# Swapping side chains on a minibinder for a methionyl-tRNA formyltransferase-like protein

The target is a methionyl-tRNA formyltransferase-like protein from Gammaproteobacteria.

Target sequence: MHNFDSYLADSVSRISAEYFQLEVNGSDTVIFRERVYCYELYHQLRHCWPNETNWKICGEIDKRGHPVLRDSDESPDFLVHVPGEPANFAIVEVKPADFDRQKLIKDFRTIVKFMQPNHAGYERGICLIYGDKPRLIRNITNAVAQFVRDGHDASNLEIWHHPSVGARACHISIEGTKVVVTNNV

Starting binder: MKKTYRIVFDAEQFPDGDEPTEEADEVDELAQRLLSGAEISPDSDEFSFTEEELQALYDYSNGVR

All structures and binding effects here are computed estimates that only experiments could confirm.

## The binder's first helix and strand

The first design puts asparagine in place of Gln13 and arginine in place of Gln32, and it comes out ahead in the prediction. Gln32 hydrogen-bonds to the target's Asp132, whereas arginine forms a salt bridge with it and rests against neighboring Lys133. That charge pairing is the likelier cause, since position 13 has no lasting target contact either way, though the binder's N-terminal contacts also shift. Both swaps enter the running best.

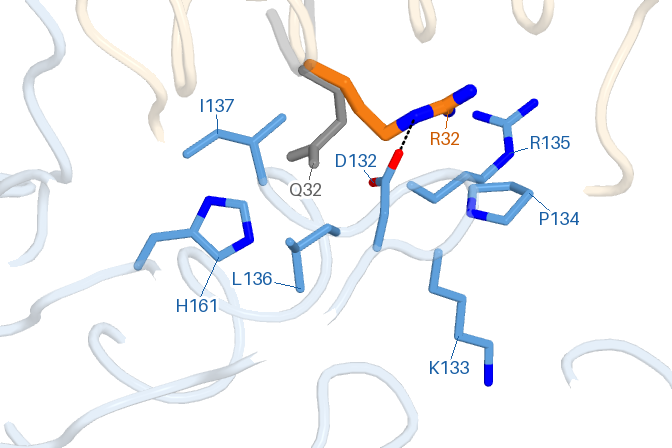
Arginine in place of Gln32 near the target's Asp132 and Lys133, with the old side chain gray, the new one orange and target residues blue. In every panel, a dashed line is a polar contact in that particular model; the text follows the consensus of the predictions, so the two can differ.

With phenylalanine in place of Arg6, tryptophan in place of Thr21 and glutamate in place of Ala24, the binder is predicted to bind much worse. No reliable bound arrangement emerges. Arg6, on the binder's strand, pairs with the target's Glu175 and lies across Val180 and Thr182. Phenylalanine cannot make that salt bridge, a plausible cause because the other two positions have no regular target contacts to lose.

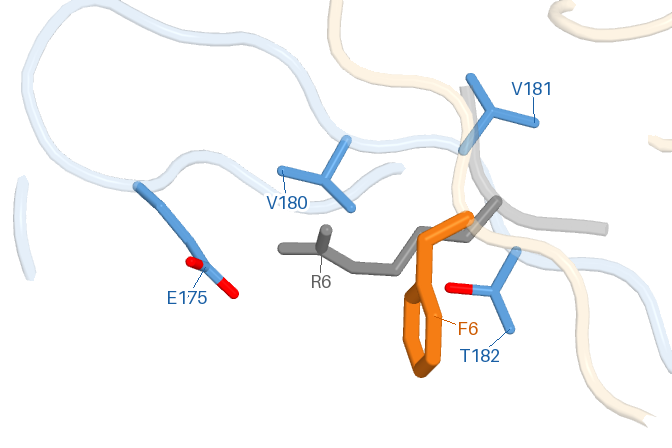
Phenylalanine in place of Arg6, with the target's Glu175, Val180 and Thr182.

Leucine in place of Tyr5, aspartate in place of Arg6 and aspartate in place of Ala31 are together strongly disfavored by the calculation. The binder's placement becomes uncertain, leaving only the old contacts as clues. Asp6 would face the like charge of the target's Glu175, Asp31 would bring charge beside its hydrophobic Ile137, and Leu5 would alter the contact with its Asn183. Any of these could contribute.

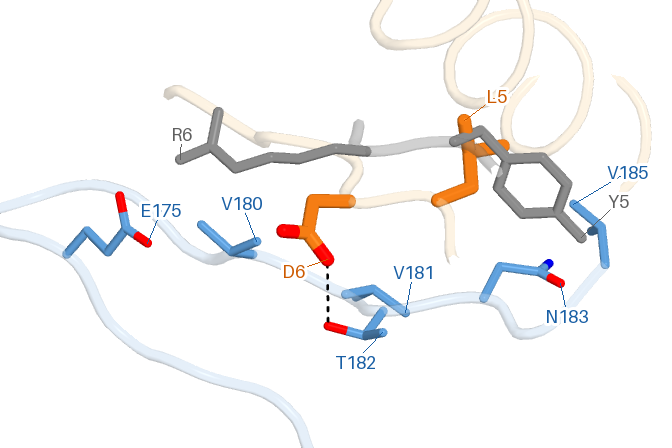
Aspartate in place of Arg6 and leucine in place of Tyr5, near the target's Glu175, Val180 and Asn183.

For proline in place of Asp10 and serine in place of Ala38, the predicted effect is strongly negative. The complex cannot be modelled with confidence. Asp10 forms a salt bridge with the target's Lys178, while Ala38 only grazes its Cys170. Proline removes the charge, but it also restricts the backbone just past the binder's strand, which may matter more.

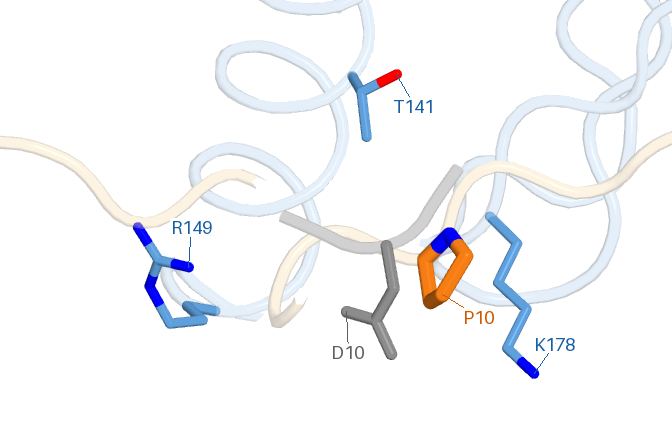
Proline in place of Asp10, with the target's Thr141, Arg149 and Lys178.

Alanine in place of Ser36, isoleucine in place of Leu54 and phenylalanine in place of Tyr60 leave the prediction about level. Alanine sits against the target's Pro163 as serine does, position 54 stays out of contact, and only a faint touch between Tyr60 and the target's Arg138 disappears. The running best is unchanged.

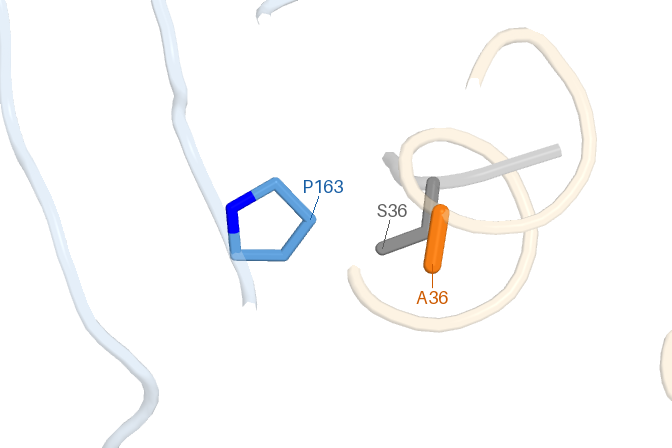
Alanine in place of Ser36 beside the target's Pro163.

The next design has lysine in place of Arg6, glutamate in place of Asp10, phenylalanine in place of Tyr60 and lysine in place of Arg65. It comes out behind in the prediction, with no dependable binding geometry. Every charge is preserved, so shape or reach may matter at the target's Glu175 or Lys178. Lysine, for instance, lacks arginine's broad hydrogen-bonding group, but no single swap can be blamed.

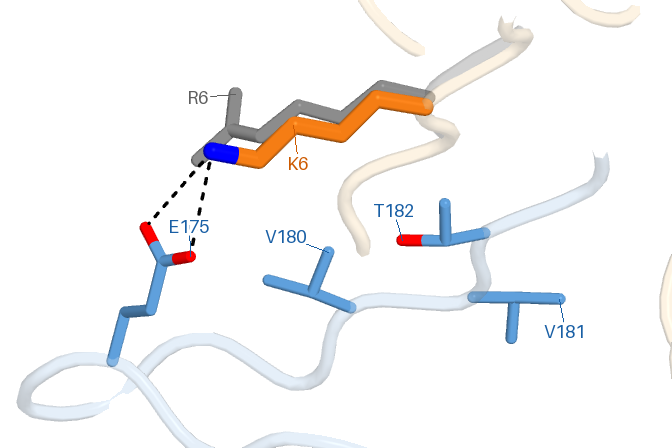
Lysine in place of Arg6, with the target's Glu175, Val180 and Thr182.

Combining phenylalanine in place of Arg6 with glutamate in place of Arg32 puts the design far behind in the prediction. Its position on the target is unresolved. The arginines that pair with the target's Glu175 and Asp132 are both gone, and Glu32 would probably repel Asp132.

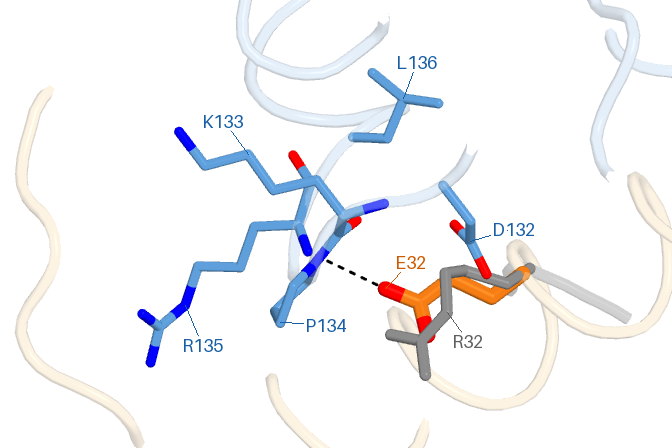
Glutamate in place of Arg32 near the target's Asp132 and Lys133.

## The binder's loops and helices

Glycine in place of Asp10, glutamate in place of Asp18 and alanine in place of Leu35 are strongly favored by the calculation. Gly10 gives up the salt bridge to the target's Lys178, but the binder's Glu12 takes it over. Glu18 makes a backbone hydrogen bond with the target's Arg138, which Asp18 only brushes, and the binder's Asp28 gains one to the backbone of the target's Leu136.

Ala35, meanwhile, loses leucine's snug fit against the target's Ile137, Ile172 and Val181. Perhaps glycine lets the loop settle in a way that proline and glutamate do not, but the contributions cannot be separated. All three swaps join the running best.

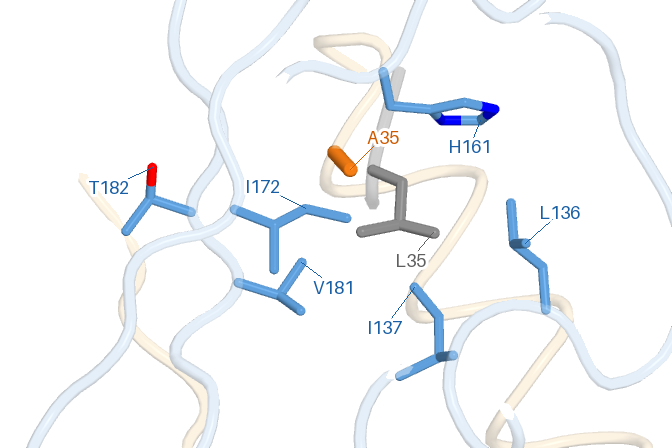
Alanine in place of Leu35, with the target's Ile137, His161, Ile172 and Val181.

Glutamine in place of Glu23 plus glutamate in place of Tyr58 is predicted to bind worse. Neither helix position holds a target contact before or after. The binder's N-terminal contacts rearrange and its Arg6 leaves the target's Thr182, but the contacts offer no clear explanation.

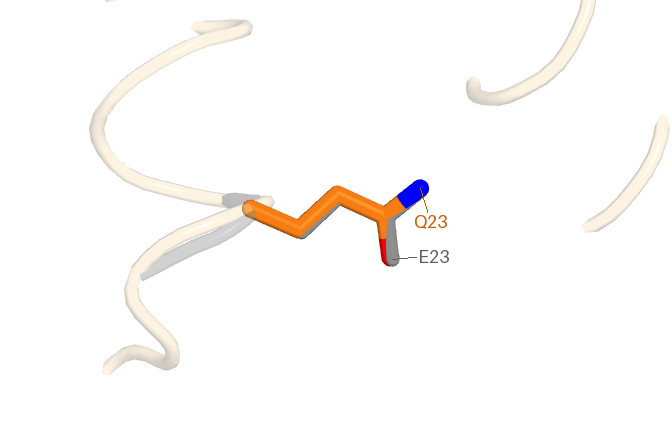
Glutamine in place of Glu23, with no target residue close enough to be drawn.

When a design carries methionine in place of Tyr5, leucine in place of Asp28 and aspartate in place of Leu34, the predicted effect is sharply negative. No trustworthy complex results. Asp28 hydrogen-bonds to the target's backbone from Arg135 through Arg138, at the start of a helix, where exposed NH groups welcome a carboxylate. Leucine cannot cap a helix this way. Asp34 would also put charge against the target's Val181, and Met5 changes the contact with its Asn183, so the cause may be shared.

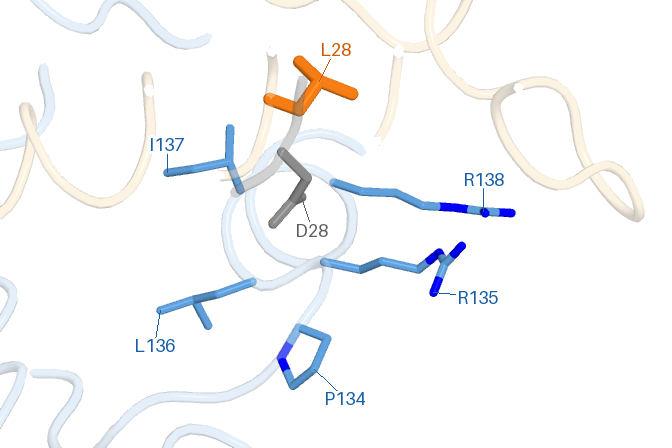
Leucine in place of Asp28 beside the target's Pro134 through Arg138.

Next come alanine in place of Ser36, serine in place of Asp45, isoleucine in place of Phe49 and arginine in place of Glu51. This design is predicted to bind better and becomes the running best. Ala36 settles against the target's Pro163, which serine only skims in this background. However, the same swap appeared in a level design earlier, and the other three positions stay off the interface, so the source of the gain is unclear.

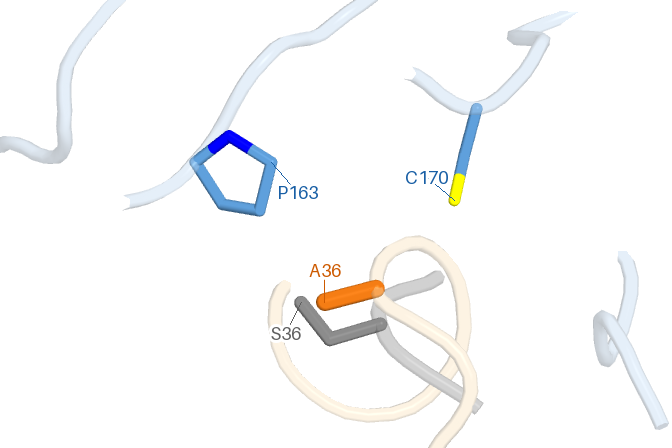
Alanine in place of Ser36, with the target's Pro163 and Cys170.

## The hydrophobic patch and the nearby helix cap

The calculation heavily disfavors asparagine in place of Lys3, tryptophan in place of Ala35 and serine in place of Gly37. Tryptophan reaches much further than alanine, meeting the target's Ile137, Ile140, Ile159, His161 and Ile172. Extra contact need not mean a better fit, and the large ring may crowd this patch. Asn3 also moves its backbone bond from the target's Asn183 to Val185, and Ser37 removes a flexible glycine, so tryptophan may not act alone.

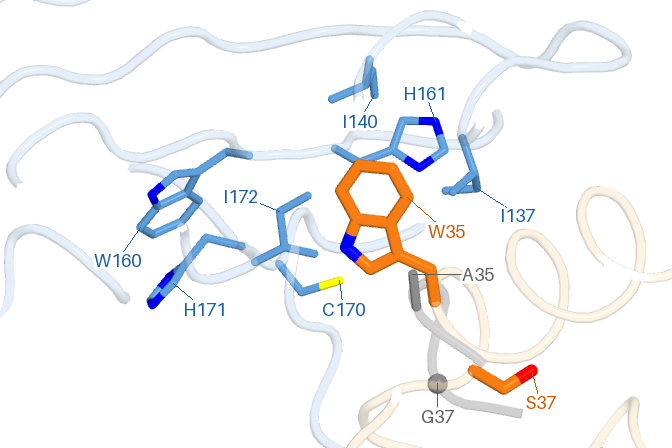
Tryptophan in place of Ala35 and serine in place of Gly37, near the target's Ile137, Ile140, His161 and Ile172.

A design with arginine in place of Ile7, glycine in place of Phe9 and leucine in place of Ala36 is predicted to bind far worse. It finds no convincing placement. Ile7 and Phe9 pair backbone to backbone with the target's Val181 and Val179, and the phenyl ring covers its Ile137 and Val181. Glycine removes that ring and probably loosens the strand, while Arg7 adds charge near a greasy surface. Leu36 may also be too bulky beside the target's Pro163.

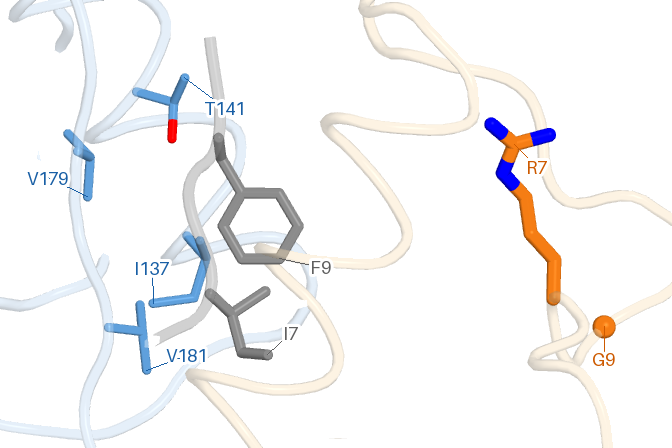
Glycine in place of Phe9 and arginine in place of Ile7, laid onto the earlier design's pose near the target's Ile137, Val179 and Val181.

With leucine in place of Ala35, alanine in place of Glu46 and leucine in place of Ala56, the predicted effect is positive. The restored leucine nestles against the target's His161, Cys170, Ile172 and Val181, although the binder's Leu34 slips off Val181. Positions 46 and 56 have no stable target contacts, so better filling of the patch is the likely explanation. The earlier large gain may therefore have come despite Ala35. These swaps all enter the running best.

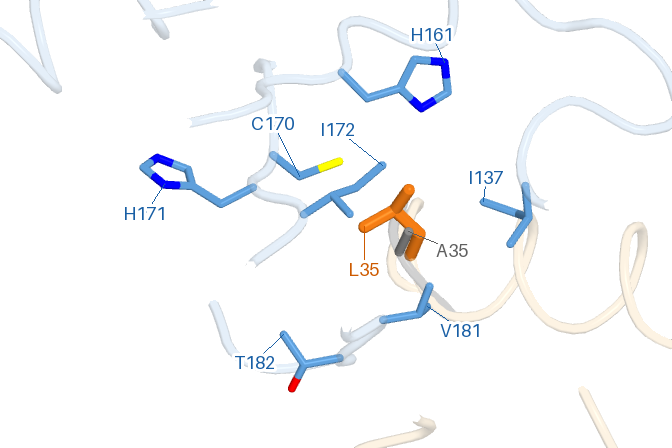
Leucine in place of Ala35, with the target's His161, Cys170, Ile172 and Val181.

Glutamine in place of Asp28 with glutamate in place of Ala31 comes out far behind in the prediction. Gln28 still touches the target's Arg135 and Arg138, but the hydrogen bonds capping that helix vanish. Glu31 makes only glancing contact with the target's Ile137, where alanine fits closely. Both the lost cap and the misplaced charge probably cost something.

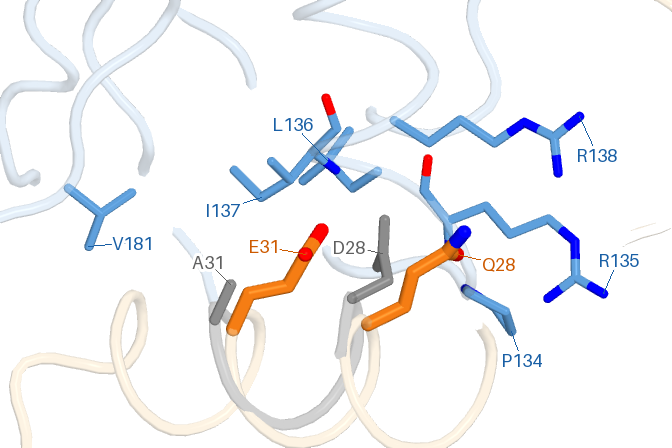
Glutamine in place of Asp28 and glutamate in place of Ala31, near the target's Arg135, Ile137 and Arg138.

## What this target wants from a binder

The best design overall is the one that restores Leu35 alongside Ala46 and Leu56, and it is predicted to bind far better than the starting binder.

Its sequence: MKKTYRIVFGAENFPDGEEPTEEADEVDELARRLLAGAEISPDSSAFSITREELQLLYDYSNGVR

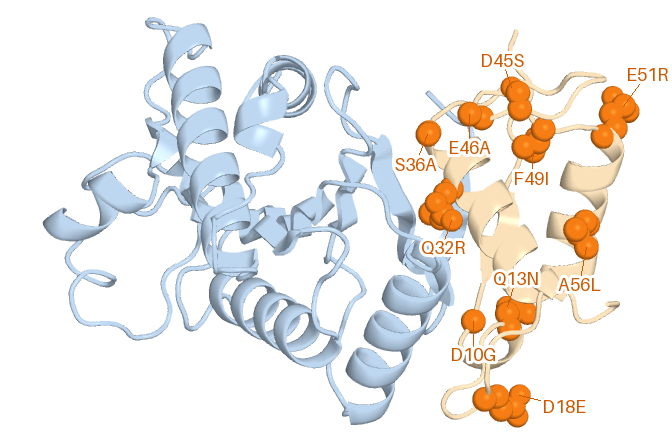
The whole final complex, with the target pale blue, the binder pale orange and side chains that differ from the start as orange spheres.

The predictions favor a binder strand that pairs with the target's Val179 to Asn183, keeping Ile7 and Phe9 hydrophobic. They favor arginine at binder positions 6 and 32, facing the target's Glu175 and Asp132, and aspartate at 28 to cap the target's helix. In the binder's loop, the favored combination has Gly10, with Glu12 meeting the target's Lys178 and Glu18 bonding through the backbone to its Arg138. Along the binder's first helix, the calculation prefers small residues at 31 and 36 and leucine at 34 and 35, matching the largely nonpolar surface around the target's Ile137, Pro163, Ile172 and Val181.

Designs fare worse in the predictions when they replace either arginine or Asp28, strip away Phe9, put proline at 10, add charge at 7, 31 or 34, or force tryptophan into 35. Because every swap comes with others, each of these preferences remains an inference.